# Nanobody edits against a Knr4/Smi1-like protein

The target is a Knr4/Smi1-like domain-containing protein from an Actinomycetota bacterium.

Target sequence: MLASSARSGQSARVSDESVEQALSICEGHANGHYAGPRSELIPAAEAALGFSFPPSYRQFIERLGAGSIGSFEVYGLTGQPFTGVVPDAVGRTLHDRNGPSRLPHTMLIIGSDGMGGDYVLDVSKGAEPPVEVWEGGRSVPGQQLERVGVSFGSWLLENVRIQART

Starting nanobody, numbered sequentially along the chain: EVQLQESGGGLVQAGGSLRLSCAASGRTSSIEVMGWFRQAPGKEREFVAEIEWGRGYTYYADSVKGRFTISRDNAKNTVYLQMNSLKPEDTAVYYCAANVRFRLPELYWGQGTQVTVSS

A model of the two together, with the target as the first chain:
Amino acid sequence: MLASSARSGQSARVSDESVEQALSICEGHANGHYAGPRSELIPAAEAALGFSFPPSYRQFIERLGAGSIGSFEVYGLTGQPFTGVVPDAVGRTLHDRNGPSRLPHTMLIIGSDGMGGDYVLDVSKGAEPPVEVWEGGRSVPGQQLERVGVSFGSWLLENVRIQART
Amino acid sequence: EVQLQESGGGLVQAGGSLRLSCAASGRTSSIEVMGWFRQAPGKEREFVAEIEWGRGYTYYADSVKGRFTISRDNAKNTVYLQMNSLKPEDTAVYYCAANVRFRLPELYWGQGTQVTVSS
Repeated sequence: MLASSARSGQSARVSDESVEQALSICEGHANGHYAGPRSELIPAAEAALGFSFPPSYRQFIERLGAGSIGSFEVYGLTGQPFTGVVPDAVGRTLHDRNGPSRLPHTMLIIGSDGMGGDYVLDVSKGAEPPVEVWEGGRSVPGQQLERVGVSFGSWLLENVRIQART
Repeated sequence: EVQLQESGGGLVQAGGSLRLSCAASGRTSSIEVMGWFRQAPGKEREFVAEIEWGRGYTYYADSVKGRFTISRDNAKNTVYLQMNSLKPEDTAVYYCAANVRFRLPELYWGQGTQVTVSS
């Protein structure tokens, strides 16, 4: 019935291809606004979070850091020790772990749906986990969350393609 | 574009208090974060405090944590910086800044307001 759901191995391969295509579109498009490469911040970020980034998200950080294309925004690493300006994913994630959201410690917030939900990657769900929605104050650990992308790479590609057409 | 106007600066004795205001105008619907930076003579501009527009999450520089409080009034598109227990080291020009959704790395800046703390 849900035969279109990506299998684990196929999802990982699709994510790798998708993230490279997405990053190429971002780098070639004039309406992007990015923090810039932030590879040097990754060790401290992963230490603070207590987990490693999915490889496709790491590639996004390494190439663009954080930012937006058109109306689509992805949180990343901004390079300020105190997060001085959003969209810093680490600051948002750590804040929500200790606030009313009570975000599980396996989740990374990578953006907002603009309607009270946050896009998350749950590293407990695999090396390239799906993009899901966490609704702070309503979602609970272990609940099946709404999936909006089979992986970070495919989610990123789909959204940047939408922005590139306009 | 967004325009920012600070007010509330002035001269105050050490241990005193001041409240800064920053009103935003123009295309304010996309403001994601507003906050404060400061610059003392001969020093680089440094982060002081910020507040996320949607959820109201706040962040502070270590040097002001516990003494300064940032807050907002969404109806007026205005942020406030309540500065208590002021020290001579807090003397600086304070600048309001805003980040607009989808415009990284660009920040919008106000013209600044002088805060002078005498001992």

All structures and binding effects here come from computed models of the complex, and nothing is measured.

## The CDR3 and CDR2 loops

The first variant changes Leu107 to Arg, which is predicted to loosen the binder's hold compared with the starting design, our initial template. This CDR3 leucine has no steady contact with the target, yet with arginine the complex cannot be placed reliably. The contacts offer no explanation, and the leucine stays.

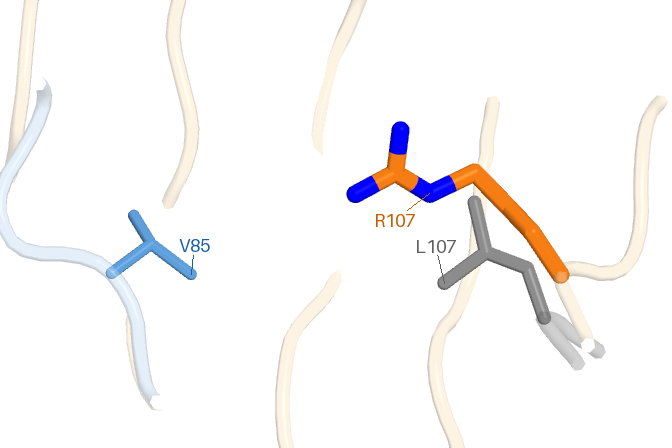
Leu107 to Arg near target Val85, with the old side chain gray, the new one orange and target residues blue. Here and below, any dashes link polar atoms that lie close in one sampled model; some don't hold up in repeat predictions, and the text doesn't count them.

Next come Tyr57 to Leu and Leu104 to Lys together, and predicted binding goes down against the template. Tyr57 in CDR2 rests against target His95, while Leu104 in CDR3 touches target Ala66 and Pro87. The variant has no dependable pose. A charged lysine seems a poor match for those nonpolar neighbors, but losing the tyrosine ring could also be responsible.

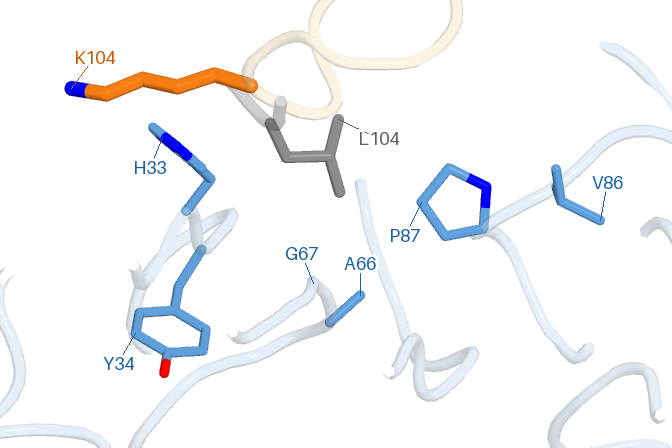
Leu104 to Lys, with target Tyr34, Ala66, Val86 and Pro87 among the residues drawn.

With Arg55 to Tyr and Asn99 to Gly, the complex is expected to form less readily. In the template, Arg55 in CDR2 makes salt bridges to target Asp96 and Asp118, and Asn99 in CDR3 hydrogen-bonds to the backbone of target Val86. Tyrosine has no positive charge and glycine has no side chain, so either edit might explain why the pose becomes uncertain.

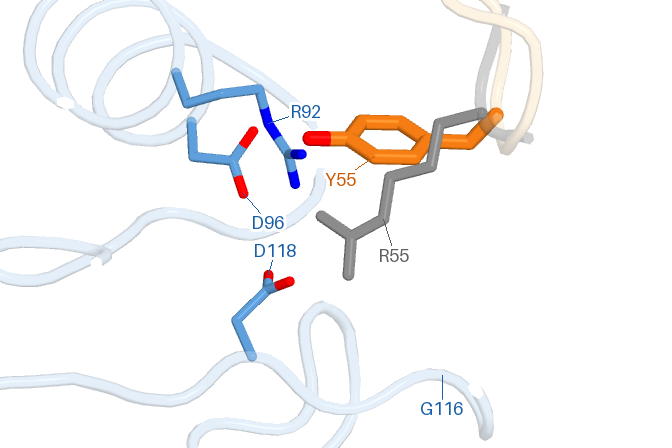
Arg55 to Tyr, laid onto the template's pose beside target Arg92, Asp96 and Asp118.

## Binder positions 52, 57, 59 and 104

Changing Glu52 to Gln and Leu104 to Phe gives a tighter predicted hold, and this variant becomes the template. Position 52 in CDR2 trades its salt bridge with target Arg92 for packing against target Val85 and Val86. Phe104 keeps the leucine's contacts with target Ala66 and Pro87 and adds Ala35, Thr78 and Thr83, suggesting that the larger ring fills this site better.

Other contacts move too. Binder Phe47, Tyr57 and Pro105 now reach target Pro81, Val85 and Tyr34 respectively, while binder Glu32 and Asn99 let go of target Val86. This variant alone cannot divide the credit between its edits.

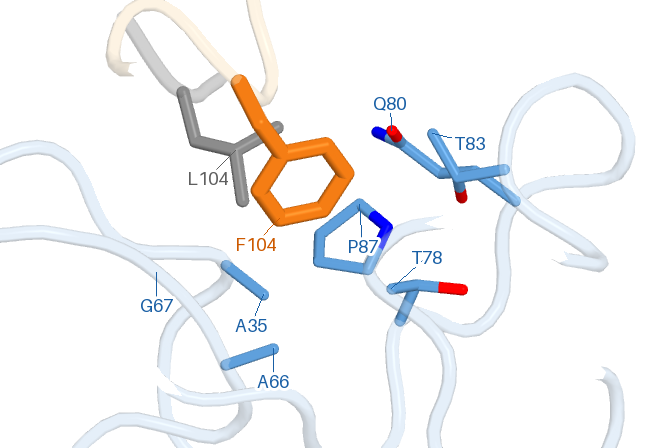
Leu104 to Phe among target Ala35, Ala66, Thr78, Thr83 and Pro87.

For Tyr57 to Arg with Phe104 to Gln, computed binding is sharply down, so both rings stay. Tyr57 by now lies against target Val85, Arg92, His95 and Asp96, and hydrogen-bonds to that aspartate. Arginine would bring a like charge toward target Arg92, and glutamine would put a polar amide where the phenyl ring packs. Either could be why no convincing pose emerges.

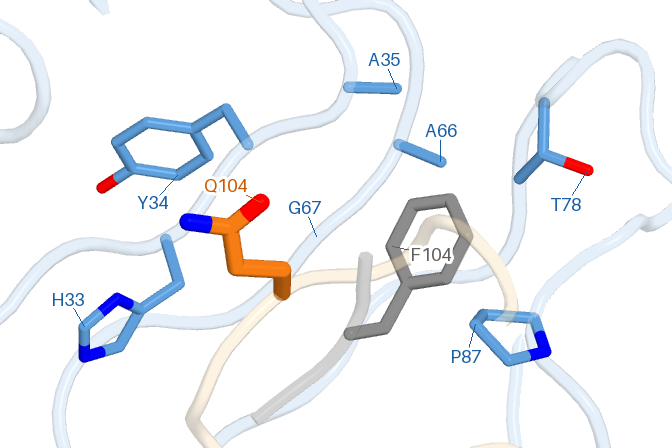
Phe104 to Gln, shown with target Ala35, Ala66, Thr78 and Pro87.

Upon changing Gln52 back to Glu and Tyr59 to Asn, the complex is predicted to form far more readily, making this the new template. Glu52 packs against target Val85 and Val86 just as glutamine does, and its original salt bridge does not reappear. In CDR2, Tyr59 only grazes target Pro81, and the smaller Asn59 only grazes target Gly84 and Val85. Binder Asn99 moves from target Phe82 to Thr83.

These small shifts don't account for so large a gain. We do learn that Gln52 is dispensable, since this template differs from the start only by Asn59 and Phe104.

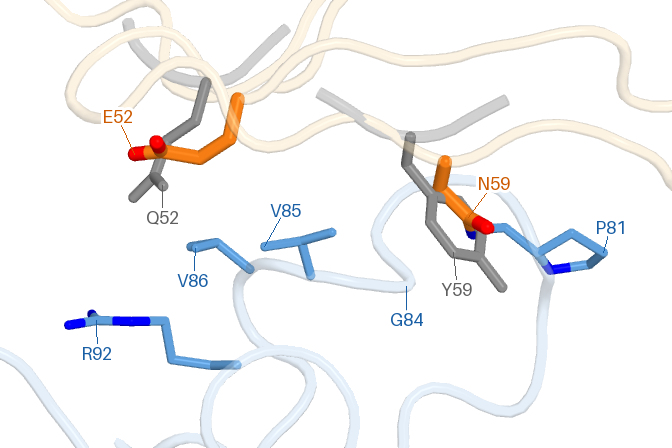
Gln52 to Glu and Tyr59 to Asn, with target Pro81, Gly84, Val85, Val86 and Arg92.

## Loop contacts with the target's strands

Arg55 to Ile plus Phe102 to Leu leaves the modelled hold much looser, and neither edit is kept. Arg55 pairs with target Asp118 and lies against target Arg92 despite their like charges. Phe102 in CDR3 spreads over target Ser68, Ser71, Phe72 and Glu73, with a hydrogen bond from its backbone to Ser68. The variant finds no reliable pose, perhaps because isoleucine cannot make the salt bridge, leucine covers less surface, or both.

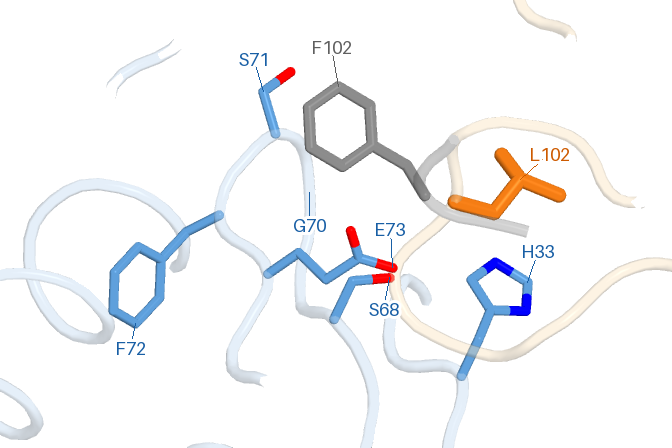
Phe102 to Leu, laid onto the template's pose near target Ser68, Ser71, Phe72 and Glu73.

With Glu32 to Pro and Pro105 to Leu on the binder, predicted binding falls far below the template's. Glu32 in CDR1 touches target Val86, though it sits near the like-charged target Glu73, and proline there makes no steady contact. Pro105 in CDR3 rests on target His33 and Tyr34, whereas leucine just brushes His33.

Binder Arg55 and Arg101 gain salt bridges to target Asp96 and Glu73, but binder Glu50, Glu52 and Tyr57 lose contacts along target Gly84 to Val86. The added charge pairs apparently do not make up for the lost fit.

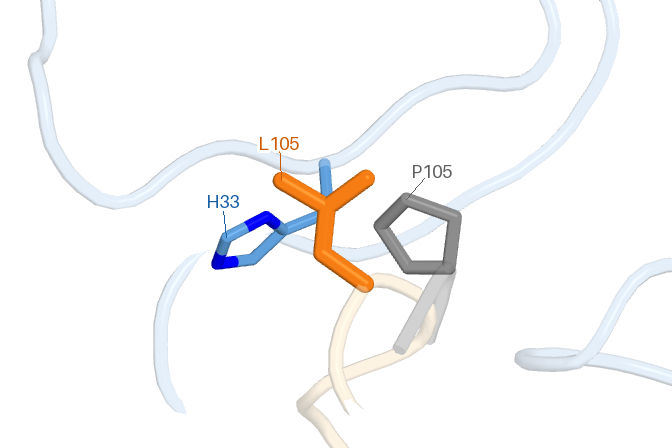
Pro105 to Leu beside target His33, with the old binder laid onto the new pose.

## Along CDR2

After Glu50 to Ser and Thr58 to Arg, the complex is expected to form about as readily, so the template stands. Glu50 packs against target Phe82 and hydrogen-bonds to the backbone of target Thr83 and Gly84. Serine keeps the packing and bonds to the Phe82 backbone instead. Position 58 hardly reaches target His95 with either side chain. Binder Glu52 and Tyr57 lose their packing with target Val85 and Asp96 respectively, at no evident net cost.

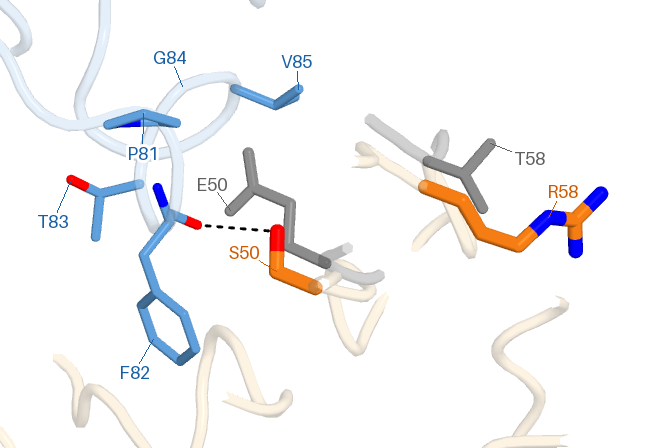
Glu50 to Ser and Thr58 to Arg, with the target stretch from Pro81 to Val85.

Arg55 to Asn, on its own, loosens the predicted hold and is not carried forward. The short, neutral asparagine loses the salt bridge to target Asp118 and only skims target Arg92. This edit isolates position 55, and it suggests that arginine's reach and charge are worth more than any repulsion from target Arg92.

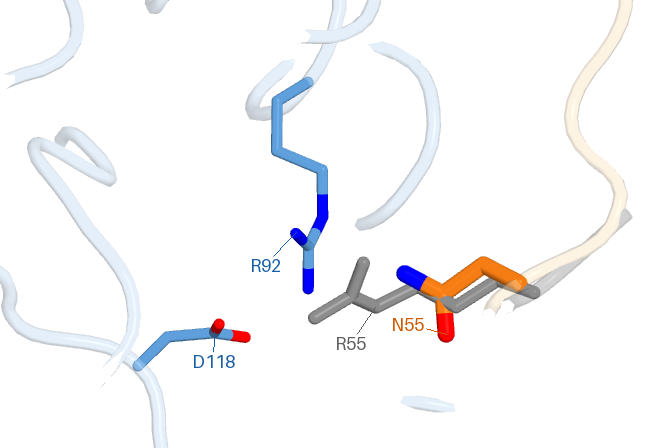
Arg55 to Asn, shown with target Arg92 and Asp118.

## CDR3 near target Tyr34 and Ala66

For Pro105 to Gln alone, computed binding drops steeply against the template. Proline packs against the rings of target His33 and Tyr34, and with glutamine the model cannot settle on a pose. Proline offers a compact nonpolar surface and restricts the backbone, so it may also hold neighboring Phe104 in place. That reading fits the earlier variant with leucine here too.

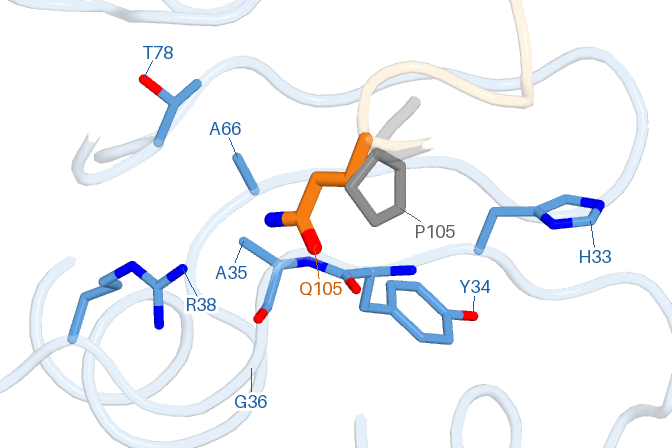
Pro105 to Gln, laid onto the template's pose near target His33, Tyr34 and Ala35.

Upon changing Gly35 to Ser and Phe104 to Leu, the complex is predicted to form far less readily. Gly35 in CDR1 lies just within reach of target Phe82, so even a small side chain might crowd it. Leucine probably covers less of the site between target Ala35, Thr78 and Pro87 than phenylalanine does. No trustworthy pose results, but the starting design does have one with Leu104, so that reversion may not be the whole cause.

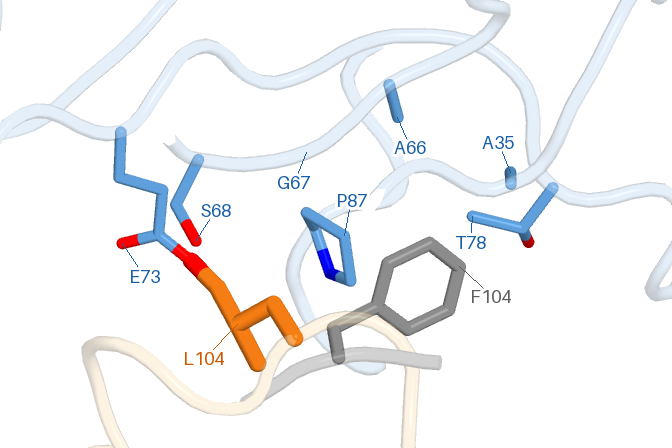
Phe104 to Leu, with target Ala35, Ala66, Thr78 and Pro87.

Glu52 to Trp combined with Phe104 to Asn leaves the expected hold far looser. The binder shifts, and neither new residue keeps a steady contact. Binder Arg55 comes away from target Arg92, and Tyr57 loses target Val85 and its hydrogen bond to Asp96, although binder Arg101 gains a salt bridge to target Glu73. Tryptophan may be too bulky beside the target's Val85 and Val86, and asparagine too small and polar to replace the ring.

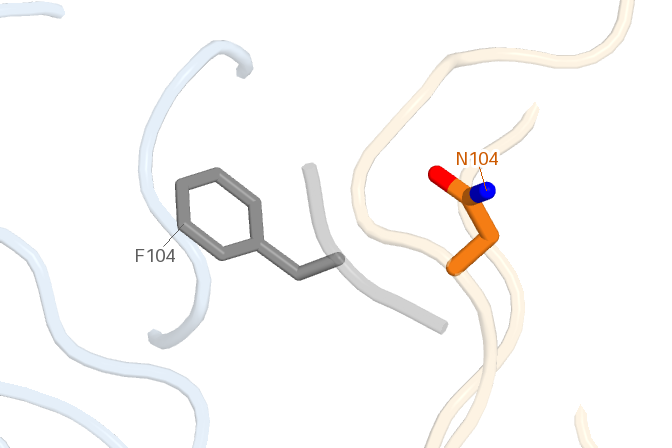
Phe104 to Asn, with the old binder laid onto the new pose and no target residue close enough to draw.

## Around target Phe82 and His95

With Glu50 to Asp on the binder, predicted binding is essentially flat, and the template is unchanged. The shorter acid still touches target Phe82 but loses both hydrogen bonds to the backbone of target Thr83 and Gly84. Binder Tyr57 also stops packing against target Asp96. Those hydrogen bonds therefore seem to contribute little overall.

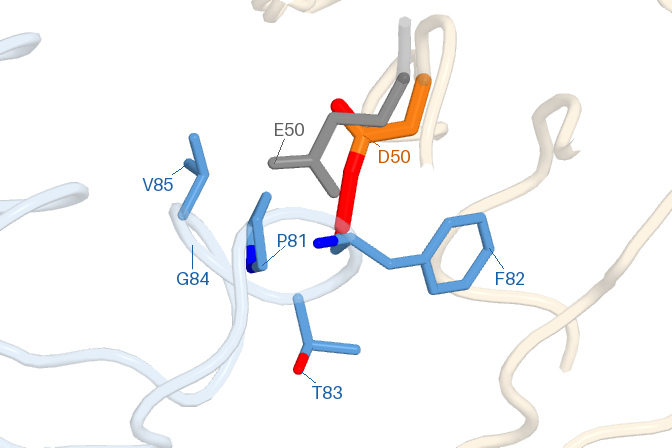
Glu50 to Asp alongside target Phe82, Thr83 and Gly84.

After Thr58 to Ile, the modelled complex forms about as readily as before, so threonine stays. Both side chains make only glancing contact with target His95. Together with the earlier arginine, this suggests a peripheral position where side-chain chemistry matters little.

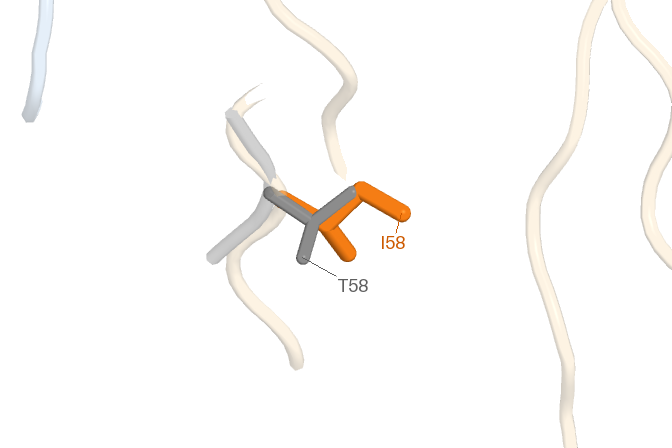
Thr58 to Ile, with no target residue near enough to be drawn.

Ala97 to Pro with Asn99 to Glu makes the predicted hold much looser. These CDR3 residues pack against target Phe82 and Thr83 respectively, and the variant has no well-defined pose. Proline could distort the backbone at the base of the loop, while glutamate could bury an unpaired charge. The two effects cannot be separated here.

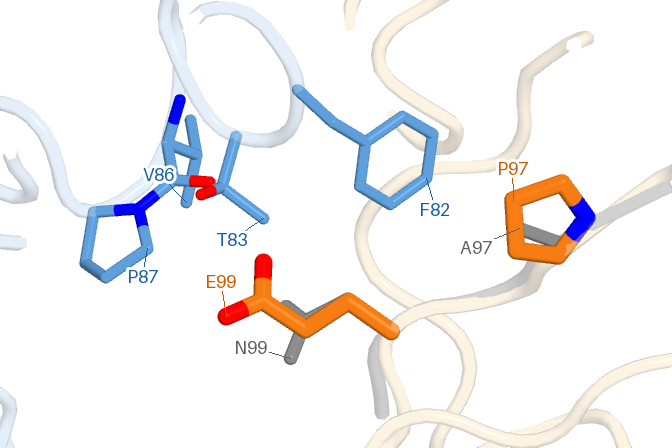
Ala97 to Pro and Asn99 to Glu, laid onto the template's pose near target Phe82, Thr83, Val86 and Pro87.

For Glu50 to Val alone, computed binding is up, and the variant becomes the template. Valine gives up the hydrogen bonds to the backbone of target Thr83 and Gly84 and keeps the contact with target Phe82. Aspartate loses the same bonds without a gain, so the likely benefit is a nonpolar side chain against that aromatic ring. Serine's neutral result, though part of a pair, hints that simply removing the charge is not enough.

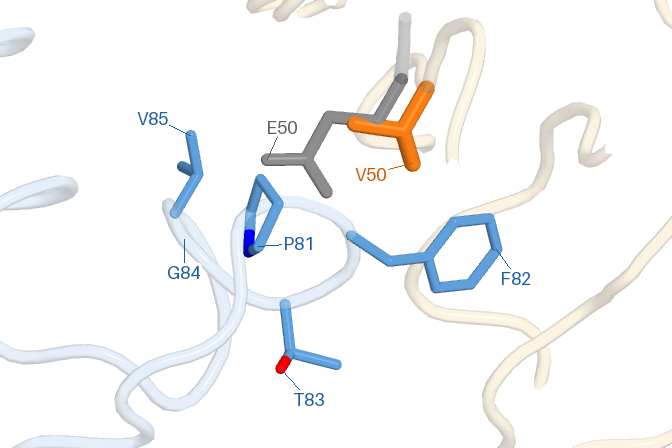
Glu50 to Val next to target Pro81, Phe82, Thr83 and Gly84.

With Met34 to Phe and Val50 back to Glu, the complex is predicted to form less readily, and both edits are dropped. Position 34 in CDR1 scarcely reaches target Phe82 either way. Glu50 regains its hydrogen bonds to the target backbone and binder Tyr57 gains contact with target Arg92, but binder Asn59 loses a hydrogen bond to the backbone of target Pro81. Giving up valine could explain the decline, leaving the effect of Phe34 unclear.

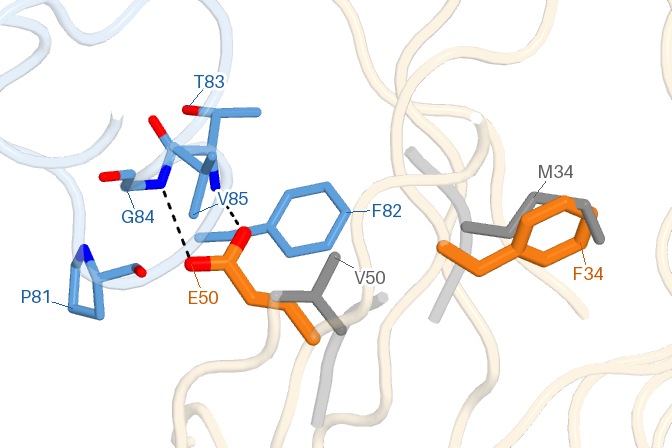
Val50 to Glu and Met34 to Phe, with the target stretch from Pro81 to Val85.

## The assembled interface

The best design carries Glu50 to Val, Tyr59 to Asn and Leu104 to Phe. It is predicted to bind far better than the start, and its interface is modelled with confidence.

Final sequence: EVQLQESGGGLVQAGGSLRLSCAASGRTSSIEVMGWFRQAPGKEREFVAVIEWGRGYTNYADSVKGRFTISRDNAKNTVYLQMNSLKPEDTAVYYCAANVRFRFPELYWGQGTQVTVSS

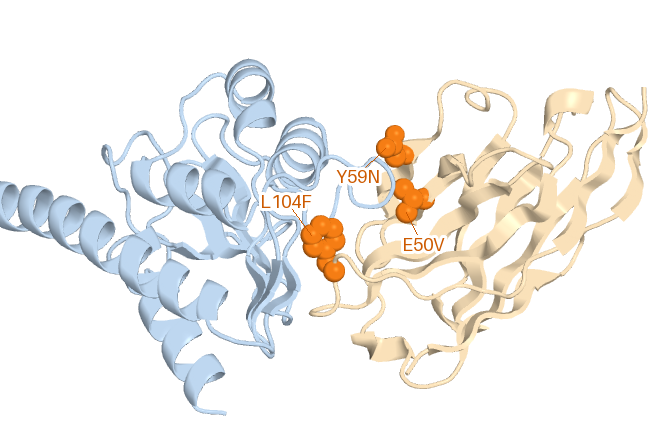
The whole final complex, with the target pale blue, the binder pale orange and the side chains that differ from the start as orange spheres.

The predictions favor a nonpolar cradle for target Phe82, made of binder Val33, framework Phe37 and Phe47, Val50, Ala97 and Leu107. At position 50, valine does better than a hydrogen-bonding acid. In CDR3 they favor Phe104 against target Ala35, Ala66, Thr78, Thr83 and Pro87, with Pro105 on target Tyr34 and Phe102 across target Ser68 and Ser71 to Glu73. The evidence for both phenylalanines comes only from paired edits.

In CDR2, the models favor the long, positive Arg55 reaching target Asp118. The best design also has Tyr57 against target Val85 and His95 and bonded to Asp96, Glu52 against target Val85 and Val86, and Asn59 bonded to the backbone of target Pro81. Position 58 looks tolerant.

On these predictions, avoid removing Arg55 or Pro105 and avoid arginine at 107. Be wary of polar or smaller side chains at 104, and of adding bulk or charge near target Phe82 and Thr83 at the cost of nonpolar packing.